Side-chain replacements in a nanobody against RAT1

The target is RAT1 from Acrasis kona: MTSFGPTKFAVGESLHTVKINLVPSKDVQHIKGSFTSEAQDDIISFSESSKSIEDDTITVQFKKSRQGDSKITITANIIACGETTCAMIEKTFEVLVADGSNTGAVNFSYAVELPRQ

The starting nanobody, numbered sequentially along its chain: QVQLVQSGGGLVQAGGSLRLSCAASVRISSILVIGWYRQAPGKQRELVADILADGKTYYADSGKGRFTISRDNAKNTVYLQMNRLKPEDTAVYYCHAIISSSPRKEAWGQGTQVTVSS

In silico complex, binder last:
């Protein structure tokens, strides 16, 4: 489990964006896969709850419907390829969401390594 | 260049089955990962299933339990068996392969329409 935030987003109709950039470590040369997103409660509503990883990035878009702290749980199935092998990595991320004024995109990073053989 | 030639697809009623085929111009045992994406109108392309060179398989949640990816090395062909099809499975299905990572080498199939009527 990797936790990010808290990120302070505005309540309302603004569509907020959280990005987790998957950074290939030394032996990883290609990343693909998919993820699902789940909100702790109805403070957060998603435009889509399941997506593929694009451009080495997990992108989650949502609205914050009312005041209060909340949490987004992202379960990612990452396929990481090195020179001769690919491996499947299941990773869970947690994005803490709090009240604030942010209406733009917020970026986080996570290093992806091939599992030790 | 590596070419991926798709076949199968078409119109089917909900609850039915289809098998998609993807024939590669190179030995599929040398491909790092090969599998299927799909794209419904107005939606982003999504990964459906992959088979890795060592034979391990991955399935996205949308098709898990209903879809099976397999390969026939003698025919250089990968198959996607789709059972208990639902209208939400309607999309263009694309075969995709990562042939090598360094240099980065990928190939896409031409796409095939799958339409599931209620």
């Amino acid at each position: 489990m990797t936790s990010f935030g808290p990120t302070k987003f505005a309540v309302g109709e603004s569509l907020h964006t959280v990005k987790i950039n998957l950074v290939p470590s030394k032996d990883v040369q290609h990343i693909k896969g998919s993820f699902t997103s789940e909100a702790q409660d109805d403070i957060i509503s998603f435009s889509e709850s399941s997506k593929s990883i694009e451009d080495d990035t997990i992108t989650v878009q949502f609205k914050k419907s009312r005041q209060g702290d909340s949490k987004i749980t992202i379960t990612a199935n990452i396929i990481a390829c090195g020179e001769t092998t690919c491996a499947m990595i299941e990773k869970t991320f947690e994005v803490l969401v709090a009240d604030g004024s942010n209406t733009g995109a917020v970026n986080f990073s996570y290093a992806v390594e091939l599992p030790r053989q | 260049q590596v070419q991926l030639v798709q076949s199968g697809g078409g119109l089917v009623q909900a609850g039915g089955s289809l098998r998609l085929s993807c024939a590669a111009s190179v030995r599929i045992s040398s491909i790092l990962v090969i599998g299927w994406y799909r794209q419904a109108p107005g939606k982003q392309r999504e990964l459906v299933a992959d088979i890795l060179a060592d034979g391990k398989t991955y399935y996205a949640d949308s098709g898990k339990g209903r879809f099976t990816i397999s390969r026939d090395n003698a025919k250089n062909t990968v198959y996607l068996q789709m059972n208990r099809l639902k209208p939400e499975d309607t999309a263009v299905y694309y075969c995709h392969a990562i042939i090598s990572s360094s240099p980065r080498k990928e190939a896409w199939g031409q796409g095939t329409q799958v339409t599931v009527s209620s």

All structures and binding outcomes here are computed, not measured.

Applied to the starting design, L32P in CDR1 is predicted to strongly disfavor binding. The binder's L32 rests against target T84 and C86, whereas the proline variant has no reliable bound arrangement. Proline shortens the side chain and constrains the backbone, and either could disturb this contact.

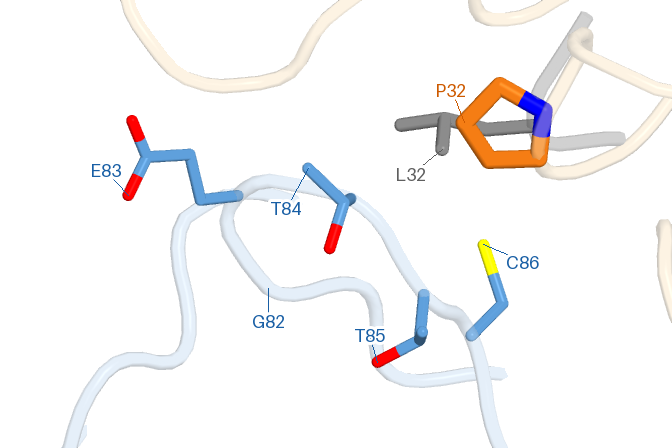
L32P beside target T84 and C86, with the old side chain gray, the new one orange and target residues blue. Dashes in these pictures mark polar contacts in a single prediction; the discussion ignores those that don't recur across predictions.

The L32R variant performs far worse in prediction than the running best, still the starting design. The model cannot place it convincingly. A long, charged arginine probably suits the surface at target T84 and C86 less well than a nonpolar leucine.

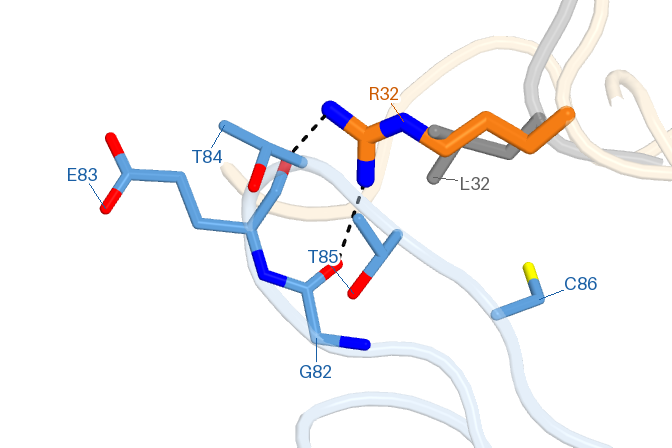
L32R near target T84, T85 and C86.

Carrying I98L and S101Q in CDR3, the binder is expected to attach much less firmly. Originally, I98 lies against target H30, while S101 touches target Q29 and hydrogen-bonds to the G82 backbone. Glutamine may be too long for that bond, but no dependable complex emerges to separate the effects.

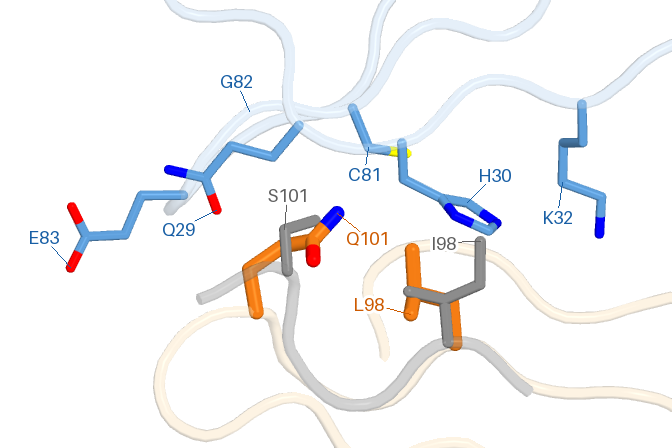
S101Q and I98L near target Q29, H30 and G82.

Predicted affinity following L32S and I98L turns out far lower, with an uncertain binding position. Serine removes most of the nonpolar bulk that meets target T84 and C86, although the accompanying change beside target H30 may share the blame.

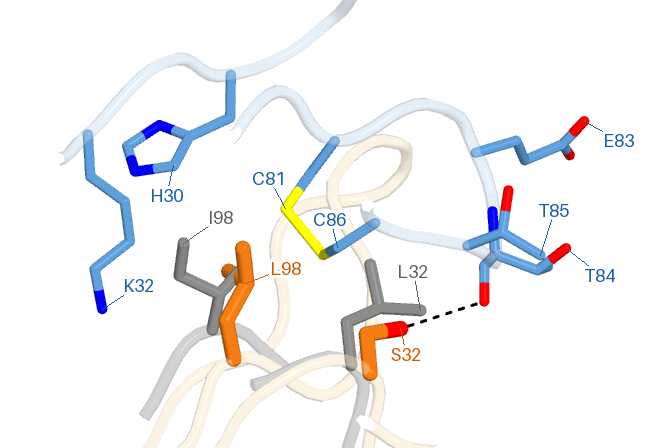
L32S and I98L near target H30, T84 and C86.

I98L alone, placed in the running best, shifts predicted binding unfavorably. Leucine keeps the contact with target H30 and adds C81, so the contacts do not explain the loss. Because both paired designs fall further, S101Q and L32S probably bring costs of their own.

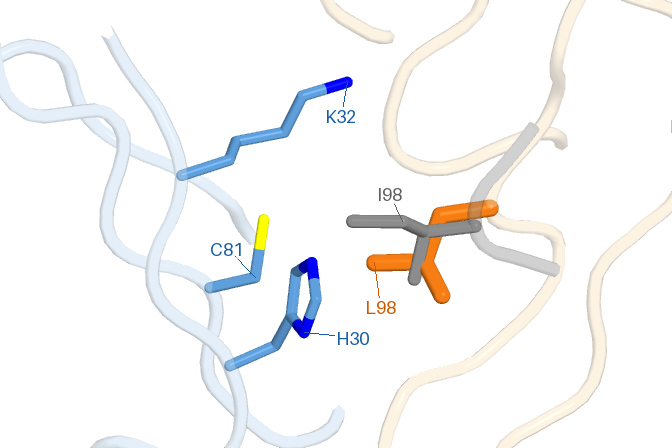
I98L near target H30, K32 and C81.

The variant with I98K and R104K, both in CDR3, shows much poorer predicted binding. Both original residues lean on target H30, and R104 also hydrogen-bonds to it. The variant finds no settled position. Lysine puts charge into a nonpolar contact at 98 and offers fewer hydrogen-bonding options at 104; either might matter.

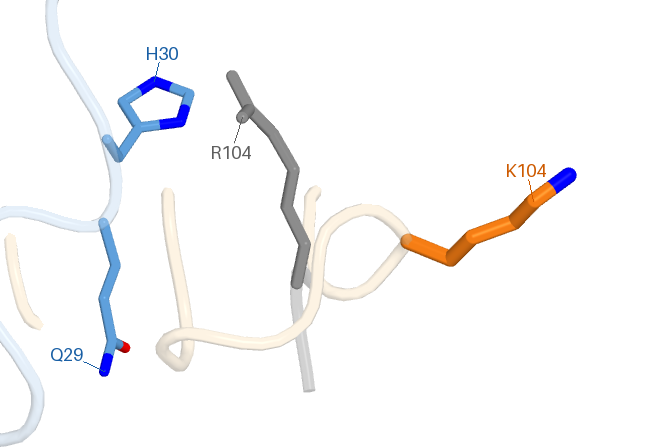
R104K near target Q29 and H30, with the variant laid onto the earlier design's pose.

Together, L32I and R104E are predicted to strongly disfavor binding. Isoleucine moves the side-chain branch beside target T84 and C86, while glutamate reverses the charge beside target H30. Without a trustworthy complex, neither replacement can be singled out.

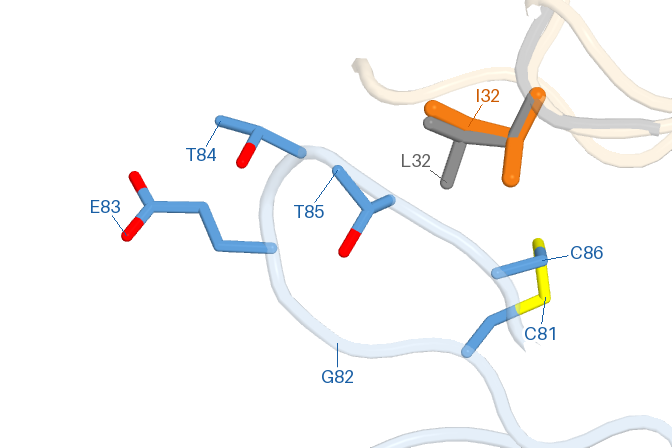
L32I near target T84 and C86, with the variant laid onto the earlier design's pose.

The variant combining L52I in CDR2 and H96F in CDR3 performs far worse in the model than the running best. L52 covers target C86 and M88, and H96 only grazes target K32. No reliable arrangement remains. Altered branching at 52 or loss of a polar ring near the lysine could be responsible.

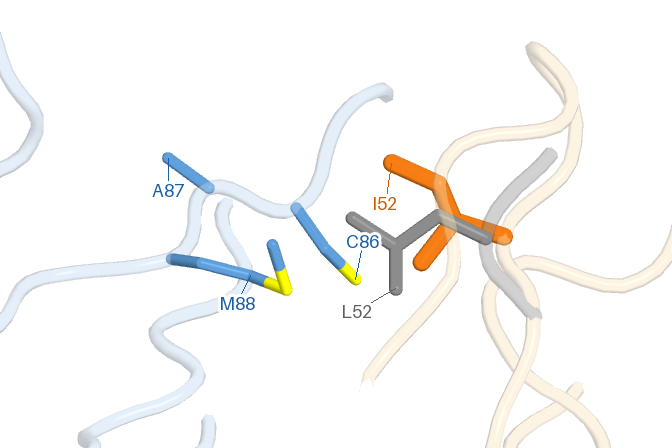
L52I near target C86, A87 and M88, with the variant laid onto the earlier design's pose.

Carrying Y59I in CDR2, the binder is expected to attach more firmly, and this design becomes the running best. Neither tyrosine nor isoleucine touches the target consistently here, so direct contacts offer no explanation. An indirect effect on the shape of CDR2 is possible.

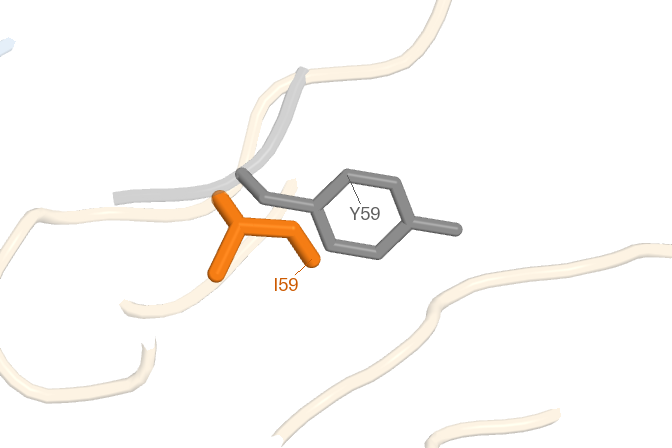
Y59I, with no target residue close enough to be drawn.

Predicted affinity following L52M is about unchanged, and the running best keeps leucine. Leucine now spans target C86, A87 and M88, while methionine meets only C86. Its similar size and nonpolar character may be enough to make it tolerable.

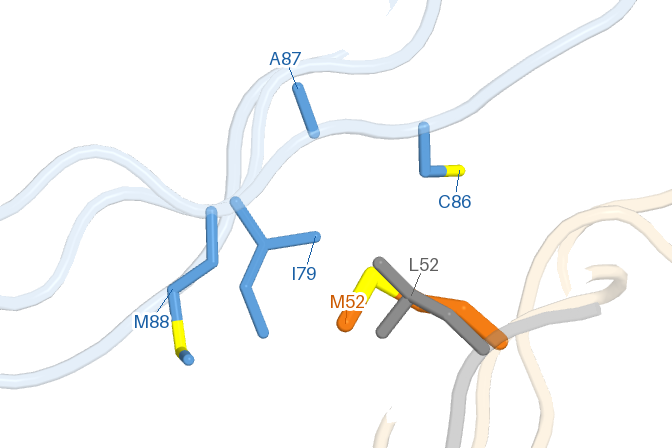
L52M near target I79, C86, A87 and M88.

Y58Q in CDR2 and I98E, placed in the running best, shift predicted binding sharply downward. Y58 hydrogen-bonds to target S34 and lies against S34 and N77, while I98 meets target H30. The variant has no clear placement. Both replacements trade nonpolar surface for polar groups, a plausible cost at either site.

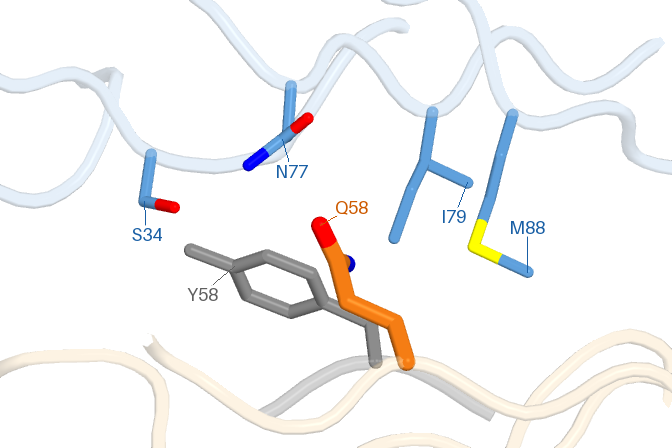
Y58Q near target S34, N77 and I79.

The R104P variant shows much poorer predicted binding and no dependable bound arrangement. Proline cannot reproduce arginine's hydrogen bond to target H30, and it may also bend CDR3 out of shape.

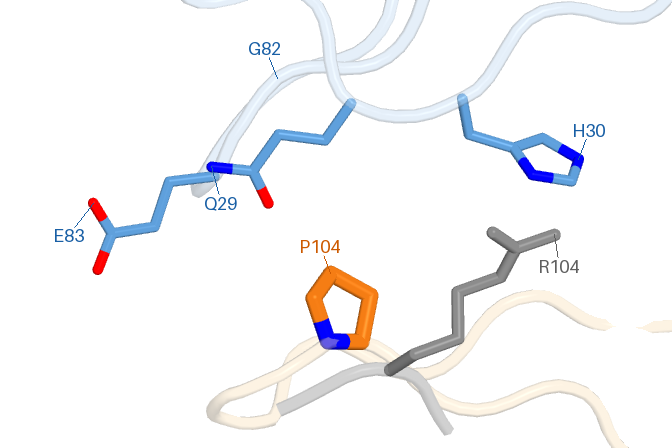
R104P near target Q29 and H30, with the variant laid onto the earlier design's pose.

Applied to the running best, L52W is predicted to strongly disfavor binding. The model cannot seat this variant reliably. Tryptophan's large, rigid rings probably do not fit where leucine meets target C86, A87 and M88.

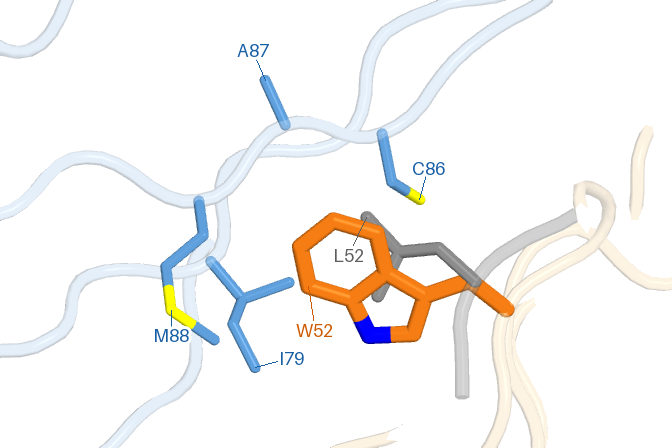
L52W near target C86, A87 and M88.

The variant with S102G and K105R in CDR3 performs better in prediction than the running best, and both replacements are kept. S102 only brushes target Q29, and glycine has no lasting contact. K105 has none either, but arginine hydrogen-bonds to target Q29 and the G82 backbone. Meanwhile, the binder's I98 gains target C81, and R104 stops resting against H30. Arginine's branched, hydrogen-donating tip is a plausible source of the gain, though glycine may help the loop adjust, and neither is tested alone.

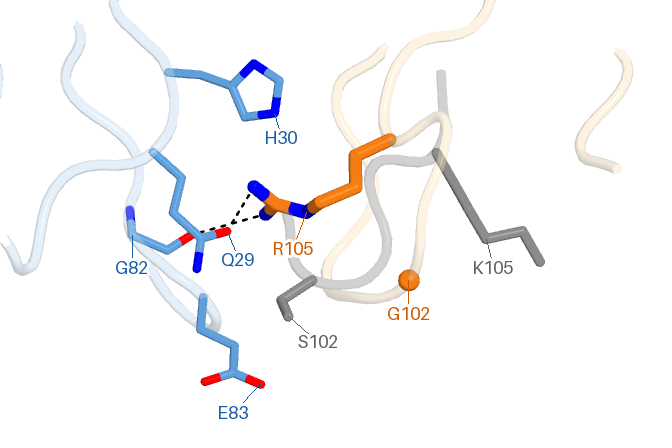
K105R and S102G near target Q29, H30 and G82.

Carrying Y58L, the binder is expected to attach more firmly, making this the running best. Tyrosine hydrogen-bonds to target S34 and touches S34, N77 and M88. Leucine gives up the bond and sits against target N77 and I79, while the binder's L52 also reaches I79. Nonpolar packing around I79 appears to be worth more than the bond to S34.

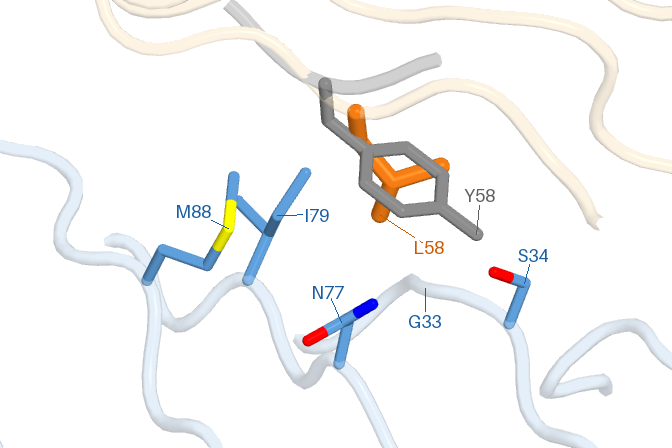
Y58L near target S34, N77, I79 and M88.

Predicted affinity following L58Y and H96N turns out far lower. Tyrosine restores the bond to target S34, but neither it nor the binder's L52 touches I79. Histidine at 96 now hydrogen-bonds to target K32, and asparagine does too. Undoing Y58L probably accounts for part of the loss; its size hints at a further cost from H96N that the contacts do not explain.

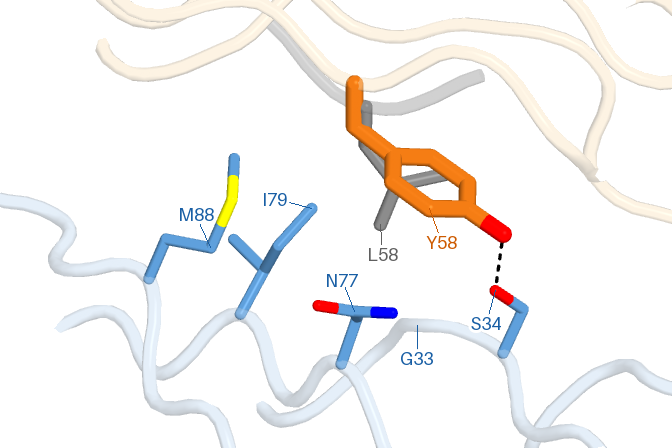
L58Y near target S34, N77, I79 and M88.

L52G, placed in the running best, shifts predicted binding steeply downward. Leucine covers target I79, C86, A87 and M88, whereas glycine makes only glancing contact with M88. Removing the side chain likely leaves this nonpolar patch unfilled.

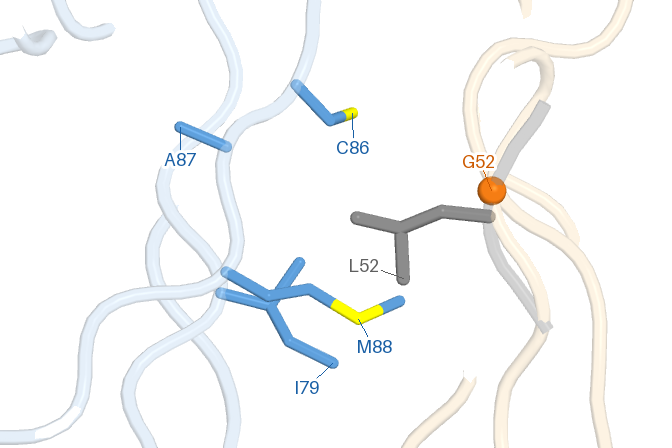
L52G near target I79, C86, A87 and M88.

The variant with V33E in CDR1 and L52Y shows much poorer predicted binding, with no convincing complex. Both original residues touch target C86. Glutamate brings charge to that nonpolar patch, and tyrosine may crowd it, as tryptophan seemed to, but their effects cannot be separated.

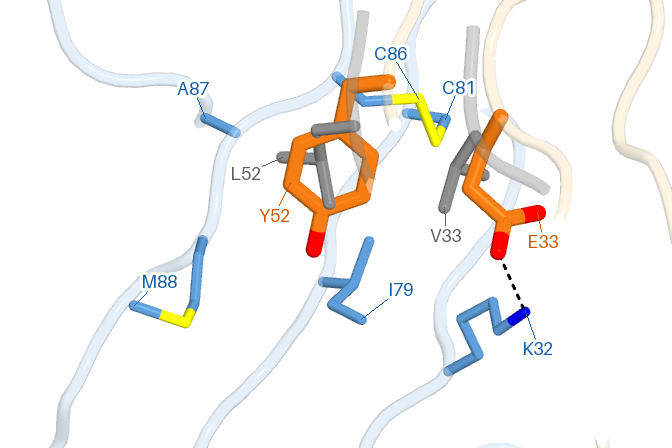
L52Y and V33E near target I79, C86 and M88.

Applied to the running best, L58H and the CDR3 replacement S100R are predicted to disfavor binding. Histidine keeps leucine's contacts with target N77 and I79, adds M88 and hydrogen-bonds to S34. S100 scarcely reaches target E83, while arginine bonds to the T84 backbone. However, the binder's I98 loses target C81. The new hydrogen bonds may not repay the disturbed packing, though neither replacement is isolated.

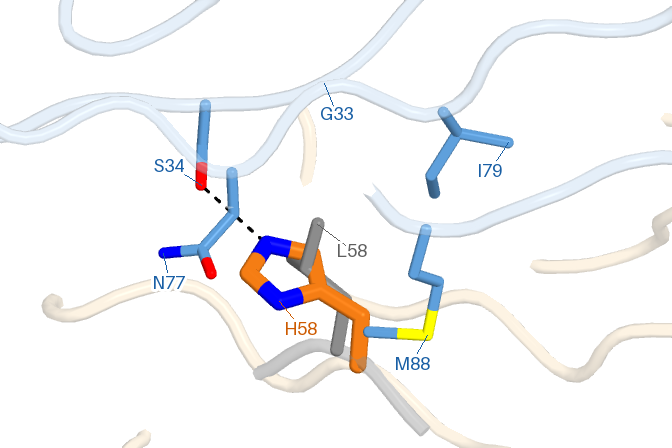
L58H near target S34, N77, I79 and M88.

The best design overall carries Y58L, Y59I, S102G and K105R. It has a confidently modelled interface and is predicted to bind far better than the start: QVQLVQSGGGLVQAGGSLRLSCAASVRISSILVIGWYRQAPGKQRELVADILADGKTLIADSGKGRFTISRDNAKNTVYLQMNRLKPEDTAVYYCHAIISSGPRREAWGQGTQVTVSS

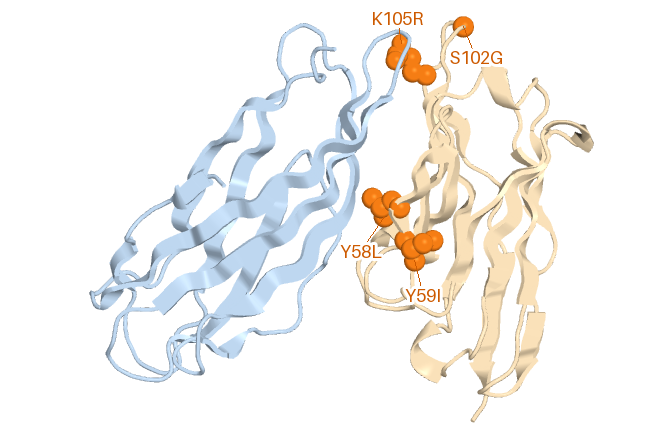
The whole final complex, with the target pale blue, the binder pale orange and side chains that differ from the start as orange spheres.

Against this target, the predictions favor medium-sized nonpolar side chains over the strands bearing I79, C81, C86 and M88. In the binder, that means leucine at 32 against target T84 to C86, valine at 33 against C86, and leucine at 52 and 58 around I79. Methionine is tolerated at 52. Isoleucine is preferred to leucine at 98, beside target H30 and C81, and to tyrosine at 59, away from direct contact.

Polar partners surround this patch. The favored design has R105, accompanied by G102, bonding to target Q29 and the G82 backbone. Target K32 receives a salt bridge from the binder's D50, a hydrogen bond from H96 and packing from Y37. The binder's framework adds salt bridges from R45 to target E54 and from D61 to target K51, plus a backbone hydrogen bond between L47 and target S52. D50 and these framework residues are never varied, so their importance rests on the modelled structure alone.

The predictions argue against proline or arginine at 32, glycine or tryptophan at 52, and proline at 104. Less certainly, since the evidence comes from paired replacements, they discourage charge at 33 and 98. They also give no reason to trade leucine at 58 for a hydrogen bond to target S34.